# Minibinder design against a Juglandaceae RNase H type-1 domain-containing protein

The target was an RNase H type-1 domain-containing protein from Juglandaceae.

Target sequence: MMAEKNLDQCTNQASFPVVSWQAPPVDWFKINWDGAVDKAKGLIGIGVVIRDSFGQVIVAMRQGKKLYPDPLLAKSYGALQAVKVAWEIGLHQIILEGDSLQVTKALVEDREALSSSSMFWSEARFYLKLFAKWEVSHIRRNDNHIAHLLAKDALTIFDLIITMEDPLTCIAAFL

Starting binder sequence: MEEEDRKRLEKLKREFRRLFRELQEVKEKAEEKGEIDEETIEKIFKLKFETVKAFQEIRILWRRLRREAKQ

Modelled complex:
Amino acid sequence: MMAEKNLDQCTNQASFPVVSWQAPPVDWFKINWDGAVDKAKGLIGIGVVIRDSFGQVIVAMRQGKKLYPDPLLAKSYGALQAVKVAWEIGLHQIILEGDSLQVTKALVEDREALSSSSMFWSEARFYLKLFAKWEVSHIRRNDNHIAHLLAKDALTIFDLIITMEDPLTCIAAFL
Amino acid sequence: MEEEDRKRLEKLKREFRRLFRELQEVKEKAEEKGEIDEETIEKIFKLKFETVKAFQEIRILWRRLRREAKQ
Repeated sequence: MMAEKNLDQCTNQASFPVVSWQAPPVDWFKINWDGAVDKAKGLIGIGVVIRDSFGQVIVAMRQGKKLYPDPLLAKSYGALQAVKVAWEIGLHQIILEGDSLQVTKALVEDREALSSSSMFWSEARFYLKLFAKWEVSHIRRNDNHIAHLLAKDALTIFDLIITMEDPLTCIAAFL
Repeated sequence: MEEEDRKRLEKLKREFRRLFRELQEVKEKAEEKGEIDEETIEKIFKLKFETVKAFQEIRILWRRLRREAKQ
């Protein structure tokens, strides 16, 4: 149903399969996250958006943080922050989606790791196990656009900002 | 009625943000110390409970406002 509906709406792209964002099932929440870096300033930005089965944004979070500005590290930290916020607001069934194949695979694999990035995704995996049901999905950057915009915007705020069911200027056009 | 509900919604959102921020601060300080005592554990549980409760109230109110607007 959802895949066919979204595929039918994306008919004008040449030579590429087109996959668009799909709302989660009833009683599930879909969490899209991304991490961005500003190498010159030594900063990372984290963007998280949580949507319900109607596709409506219920939470958007932006976080700027002084951390070594490596893309893998930013996306790993972002995954941790995404699952933490979902847990702290009481969600029980979640689908976590991001555009990093390495991070999404690491979240579902039960392996020990010895890097700073692996510390973040290992803690994120610990949080995932607290949910009644959870899934992790890798998606293309174009289908993660809202999270990407939030992450880029977060590079300028140097704080953690959470908003509830209000459009943000940077994502309003895509809601 | 709708104006009162919108004012109540904004008050709940402010309360949620305050609770959520306080929860993050308490957890961050506990992580920096590397140890957690019973008082801190109780505070974290209370803040999480209140955060979840505020979030649920916001969602209920928002759904009511959406139903009234759809008519």

All structures and effects on binding described here came from computational prediction, not from laboratory measurement.

## The second helix beside target W87 and E88

The first variant combined K48->R and A54->T, and its predicted affinity rose above that of the starting design. On the binder's second helix, K48 had rested against target W87. Arginine kept that contact, lay against target E88 as well, and donated a hydrogen bond to the W87 backbone, a role suited to its broad guanidinium group. Binder position 54 had no consistent contact as either residue, so arginine was the likelier contributor, although the two were not tested separately. Both mutations were carried forward in the current lead.

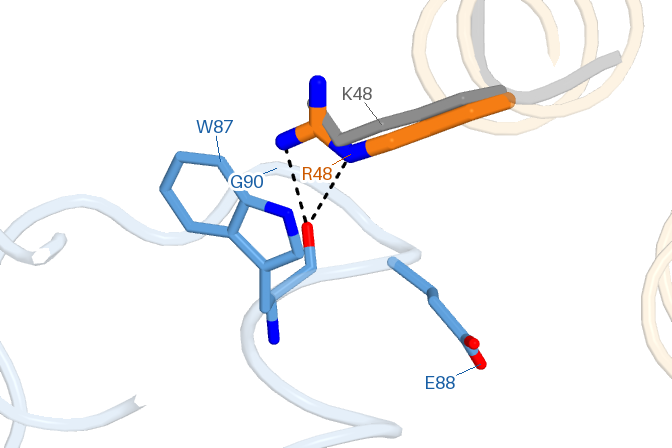
K48->R is shown beside target W87, E88 and G90, with the old side chain in gray, the new one in orange and target residues in blue. Dashes in these pictures mark polar contacts in a single prediction; the text goes by what most predictions agree on, which may be fewer bonds.

With R48->Q and F55->K, predicted binding was greatly reduced. The variant could not be placed reliably on the target, leaving its contacts unknown. In the current lead, binder F55 sat against the hydrophobic target residues I58, V59 and I89. Burying a lysine charge there would probably be costly, while glutamine lacks the reach and charge of R48.

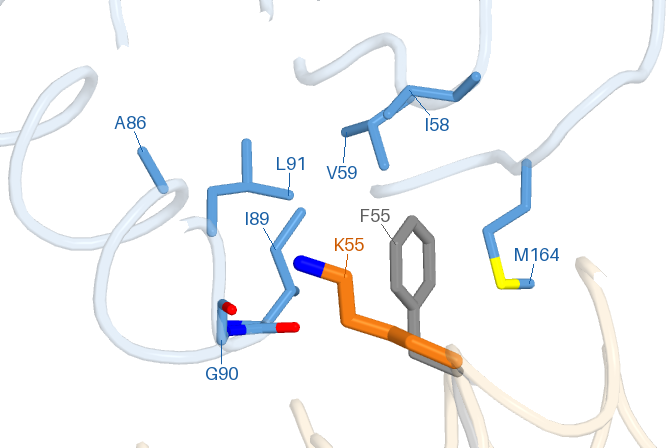
F55->K is overlaid on the earlier design's pose, near target I58, V59, I89 and M164.

The variant carrying E31->V and R48->A scored far below the current lead. Binder E31, on the first helix, had only grazed target K84, and valine made no lasting contact. Alanine at 48 gave up both the packing and the hydrogen bond with target W87, retaining only a faint touch on E88. That larger loss of contact suggested position 48 as the main cause.

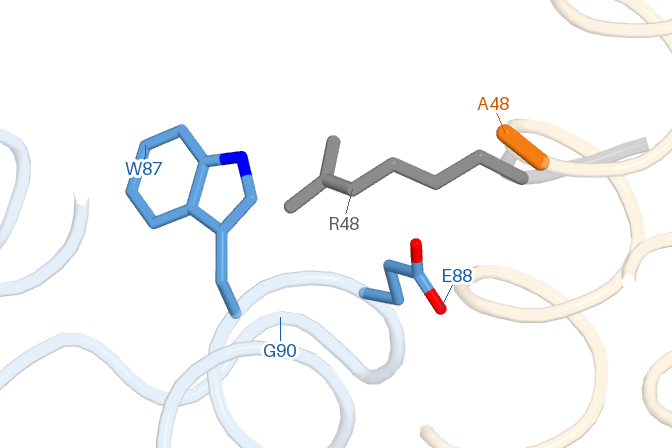
R48->A is shown with target W87, E88 and G90.

## Both helices around target E88

Predicted affinity fell when L23->K and Q24->K were introduced on the first helix. Binder L23 had leaned on target E88, and Q24 had hydrogen-bonded to it. K23 preserved the packing and added a salt bridge, but K24 found no steady partner, and the bridge between binder K13 and target D166 disappeared. The new ion pair apparently did not offset these losses, perhaps because the lysines also crowded positive charge near binder K27.

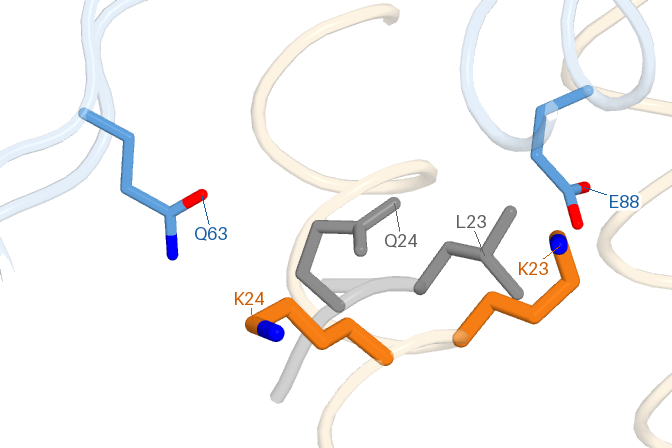
L23->K and Q24->K are shown with target Q63 and E88.

Pairing R48->E with R66->A was predicted to destabilize the complex severely. Glutamate at 48 lost the backbone hydrogen bond and only skimmed target W87 and E88. It cannot donate that bond, and its charge would tend to repel E88. Binder R66 had been in marginal contact with target Q56, so losing that contact with alanine probably mattered less.

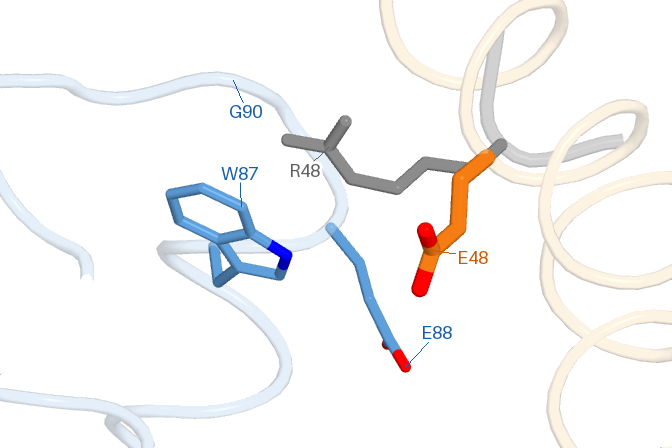
R48->E is shown next to target W87, E88 and G90.

A variant with R48->H and T51->N was expected to be a weaker binder than the current lead. Histidine still lay against target W87 and E88 but made no hydrogen bond to the backbone. Binder position 51 brushed E88 both before and after. The retained packing may explain why this decline was milder than those involving alanine or glutamate at 48, though each had a different accompanying mutation.

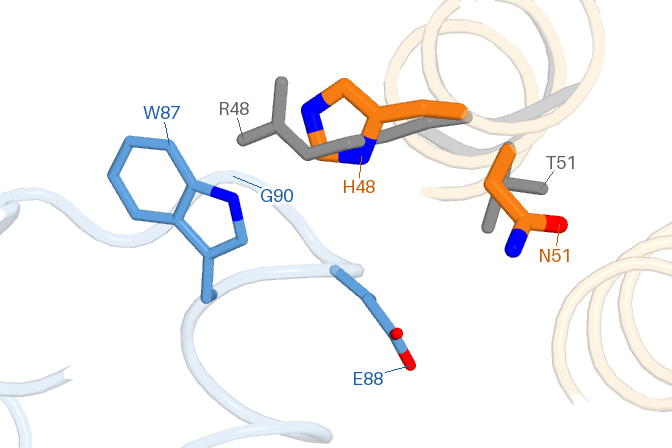
R48->H and T51->N are shown near target W87, E88 and G90.

## Contacts along target I162 to D166

F16->Y together with Q24->M lowered predicted affinity sharply. Tyrosine contacted the same target residues as binder F16, namely I89, I162 and M164, while methionine replaced the Q24 hydrogen bond to target E88 with simple packing. Binder K27 gained packing against E88, and R48 formed a salt bridge to it. These contacts did not readily explain so large a fall. A hydroxyl in nonpolar surroundings and the missing hydrogen bond were both possible costs.

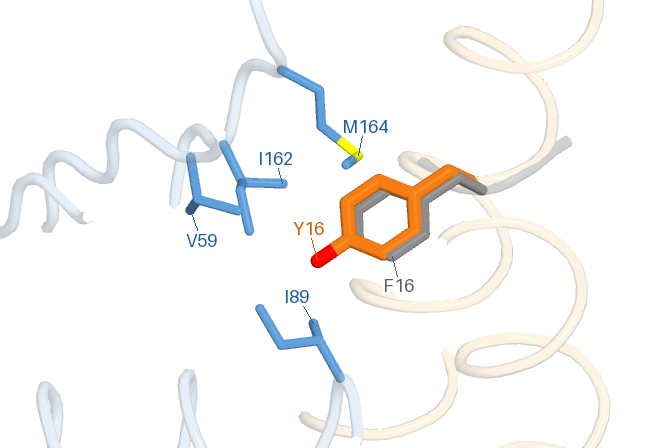
F16->Y is shown among target V59, I89, I162 and M164.

The next variant, F16->V with R17->I, scored below the current lead. Valine reached only target M164, losing the ring's contacts with I89 and I162, which suggested that it was too small for this patch. Binder position 17 remained peripheral as isoleucine. The salt bridge from binder R59 to target D52 was also lost.

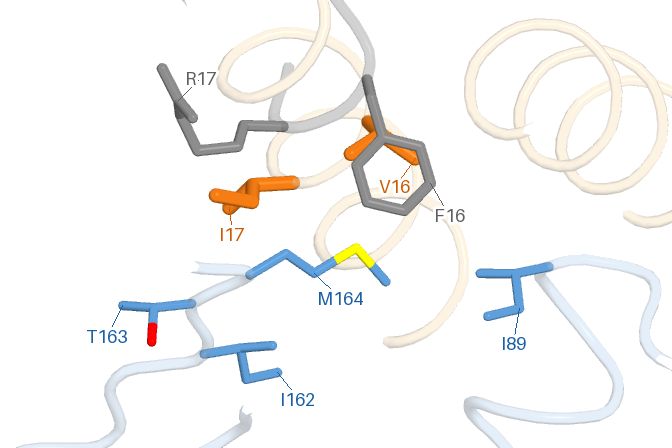
F16->V and R17->I are shown with target I89, I162, T163 and M164.

K13->Y and R48->D gave what was expected to be a much weaker binder, for which no reliable bound arrangement emerged. Binder K13 had lain along target M164, hydrogen-bonded to its backbone and paired with D166. Tyrosine could not supply that salt bridge, and aspartate at 48 would put a short acid near target E88. Either change could have disrupted the interface.

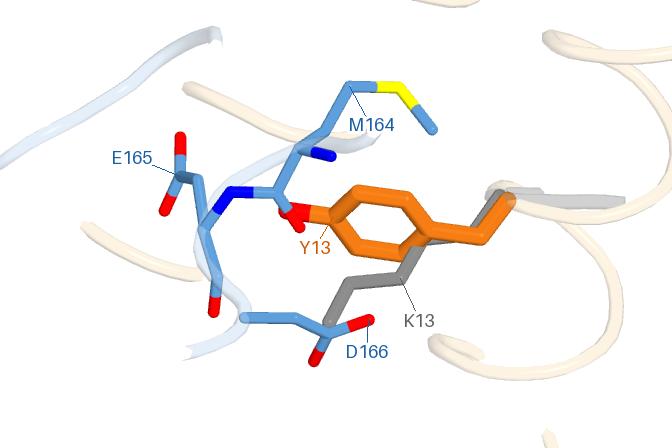
K13->Y is overlaid on the earlier design's pose, beside target M164, E165 and D166.

## The second helix near target Q56 and E165

Predicted binding was essentially unchanged by E31->Q and W62->N, and neither was kept. Binder W62 had contacted target Q56 and E165, with a hydrogen bond to the latter. Asparagine retained only the packing against E165, while binder R66 settled against Q56, possibly compensating. Q31 lost the slight contact with target K84. In this setting, the large indole ring appeared dispensable.

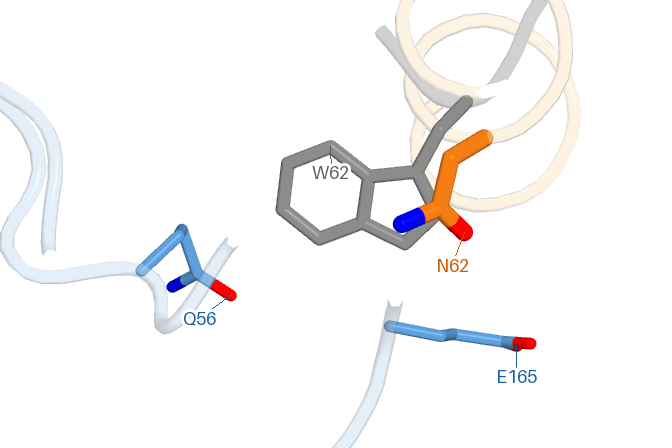
W62->N is shown with target Q56 and E165.

The combination of I58->K and R66->Y was predicted to stabilize the complex. Binder I58 had scarcely reached target M164 and E165, whereas lysine lay against both and formed a salt bridge with E165. Its long hydrocarbon stem and charged tip plausibly suited this boundary between nonpolar and acidic surface. Y66 made no steady contact, but neighbouring binder R67 gained a salt bridge to target D52 and packing against F54, so an indirect contribution from position 66 remained possible. This variant became the current lead, adding both mutations to R48 and T54.

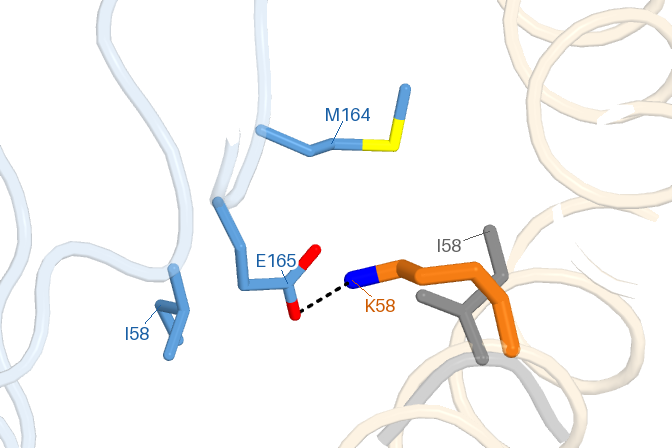
Binder I58->K is shown with the target's I58, M164 and E165.

## Target V85, L160 and I162, and the E165 edge

Introducing F20->Y and L23->Y reduced predicted binding relative to the current lead. Binder F20 had nestled against target V85, E88, L160 and I162. Tyrosine added a hydrogen bond to E88 but lost L160. Y23 contacted E88 as leucine had, and binder K27 came close to the like-charged target K84. That repulsion and the poorer hydrophobic fit may have outweighed the new bond.

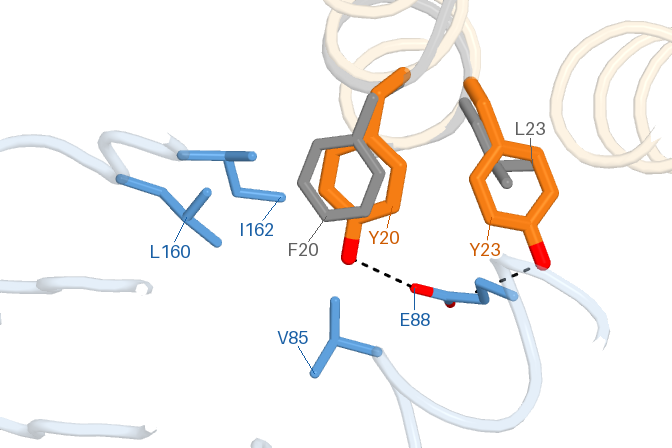
F20->Y and L23->Y are shown with target V85, E88, L160 and I162.

For F20->K with W62->T, predicted affinity dropped steeply, and the binder's position on the target became uncertain. Lysine would bring a charge into the largely hydrophobic site of F20, while threonine offered much less surface than W62 for target Q56 and E165. The earlier tolerance of asparagine at 62 pointed toward position 20, without excluding a cost from threonine.

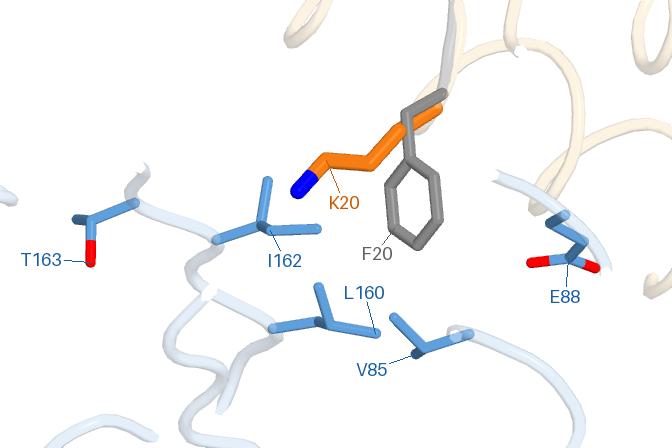
F20->K is overlaid on the earlier design's pose, near target V85, E88, L160 and I162.

R17->E and F20->Y were together predicted to destabilize the complex. Where binder R17 had only grazed target I162 and M164, glutamate contacted I162 and T163 and hydrogen-bonded to the M164 backbone. Y20 kept all the F20 partners and hydrogen-bonded to E88. Binder F55 also reached target L91, and binder E10 no longer sat near the like-charged D166. Against these gains, binder K58 lost its packing with E165 and R67 lost its bridge to D52. Both Y20 variants scored lower, whether or not L160 contact survived, consistent with a cost for burying the hydroxyl, though neither isolated it.

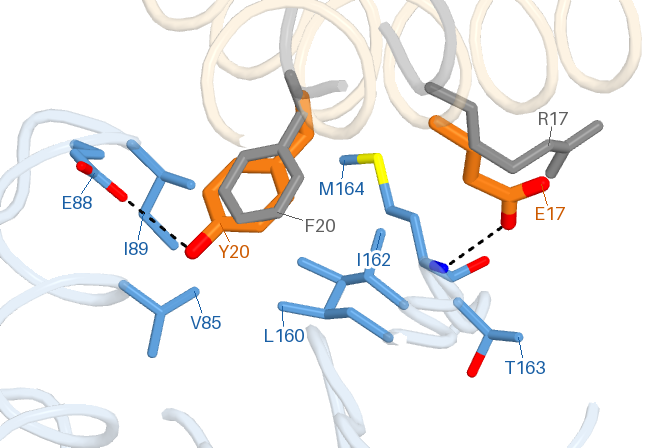
F20->Y and R17->E are shown near target V85, E88, L160, I162, T163 and M164.

With L9->H and W62->L, the design scored far below the current lead. Binder L9 had no regular target contact, and histidine just reached target E165. Leucine at 62 lost E165 and kept only a trace of contact with Q56. Binder K58 also lost its packing against E165, and R67 let go of target D52 and F54. W62 may have supported this group of contacts, although H9 could also have disturbed it.

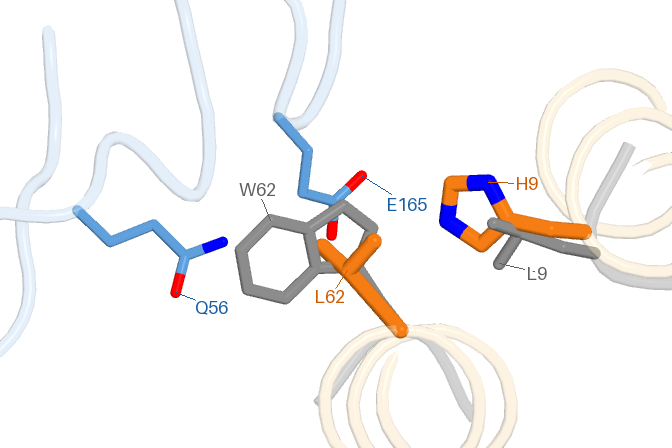
W62->L and L9->H are shown with target Q56 and E165.

## The whole interface

The best design carried K48->R, A54->T, I58->K and R66->Y. It was expected to be a much stronger binder than the starting design, and its interface was modelled with confidence.

Final binder sequence: MEEEDRKRLEKLKREFRRLFRELQEVKEKAEEKGEIDEETIEKIFKLRFETVKTFQEKRILWRRLYREAKQ

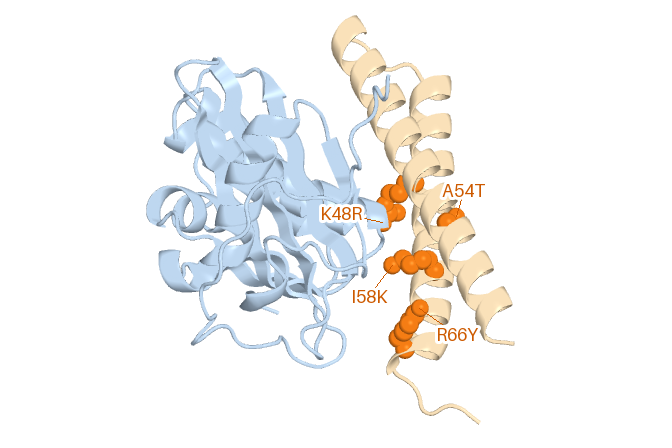
The final complex is shown with the target in pale blue, the binder in pale orange and the side chains that differ from the start as orange spheres.

The predictions favored a hydrophobic centre of phenylalanines at binder positions 16, 20 and 55, covering target I58, V59, V85, I89, L160, I162 and M164. Variants that made these positions smaller, charged or hydroxyl-bearing all scored lower, although every mutation was tested with a partner.

Around that centre, they favored long, basic side chains and hydrogen-bond donors. Arginine at 48, bonded to the target W87 backbone, had the most consistent support, followed by lysine at 58 against target E165. The best design also kept binder K13 paired with D166 and Q24 bonded to E88. Its salt bridges from binder R21 to D159, K27 to E88, and R59 and R67 to D52 were never directly tested. Tryptophan was the safest choice at 62, although asparagine was tolerated before K58 and Y66 were present.

The predictions argued against short or acidic residues at 48, polar groups in the phenylalanine centre, and judging a mutation by an added hydrogen bond or salt bridge without checking what was lost elsewhere.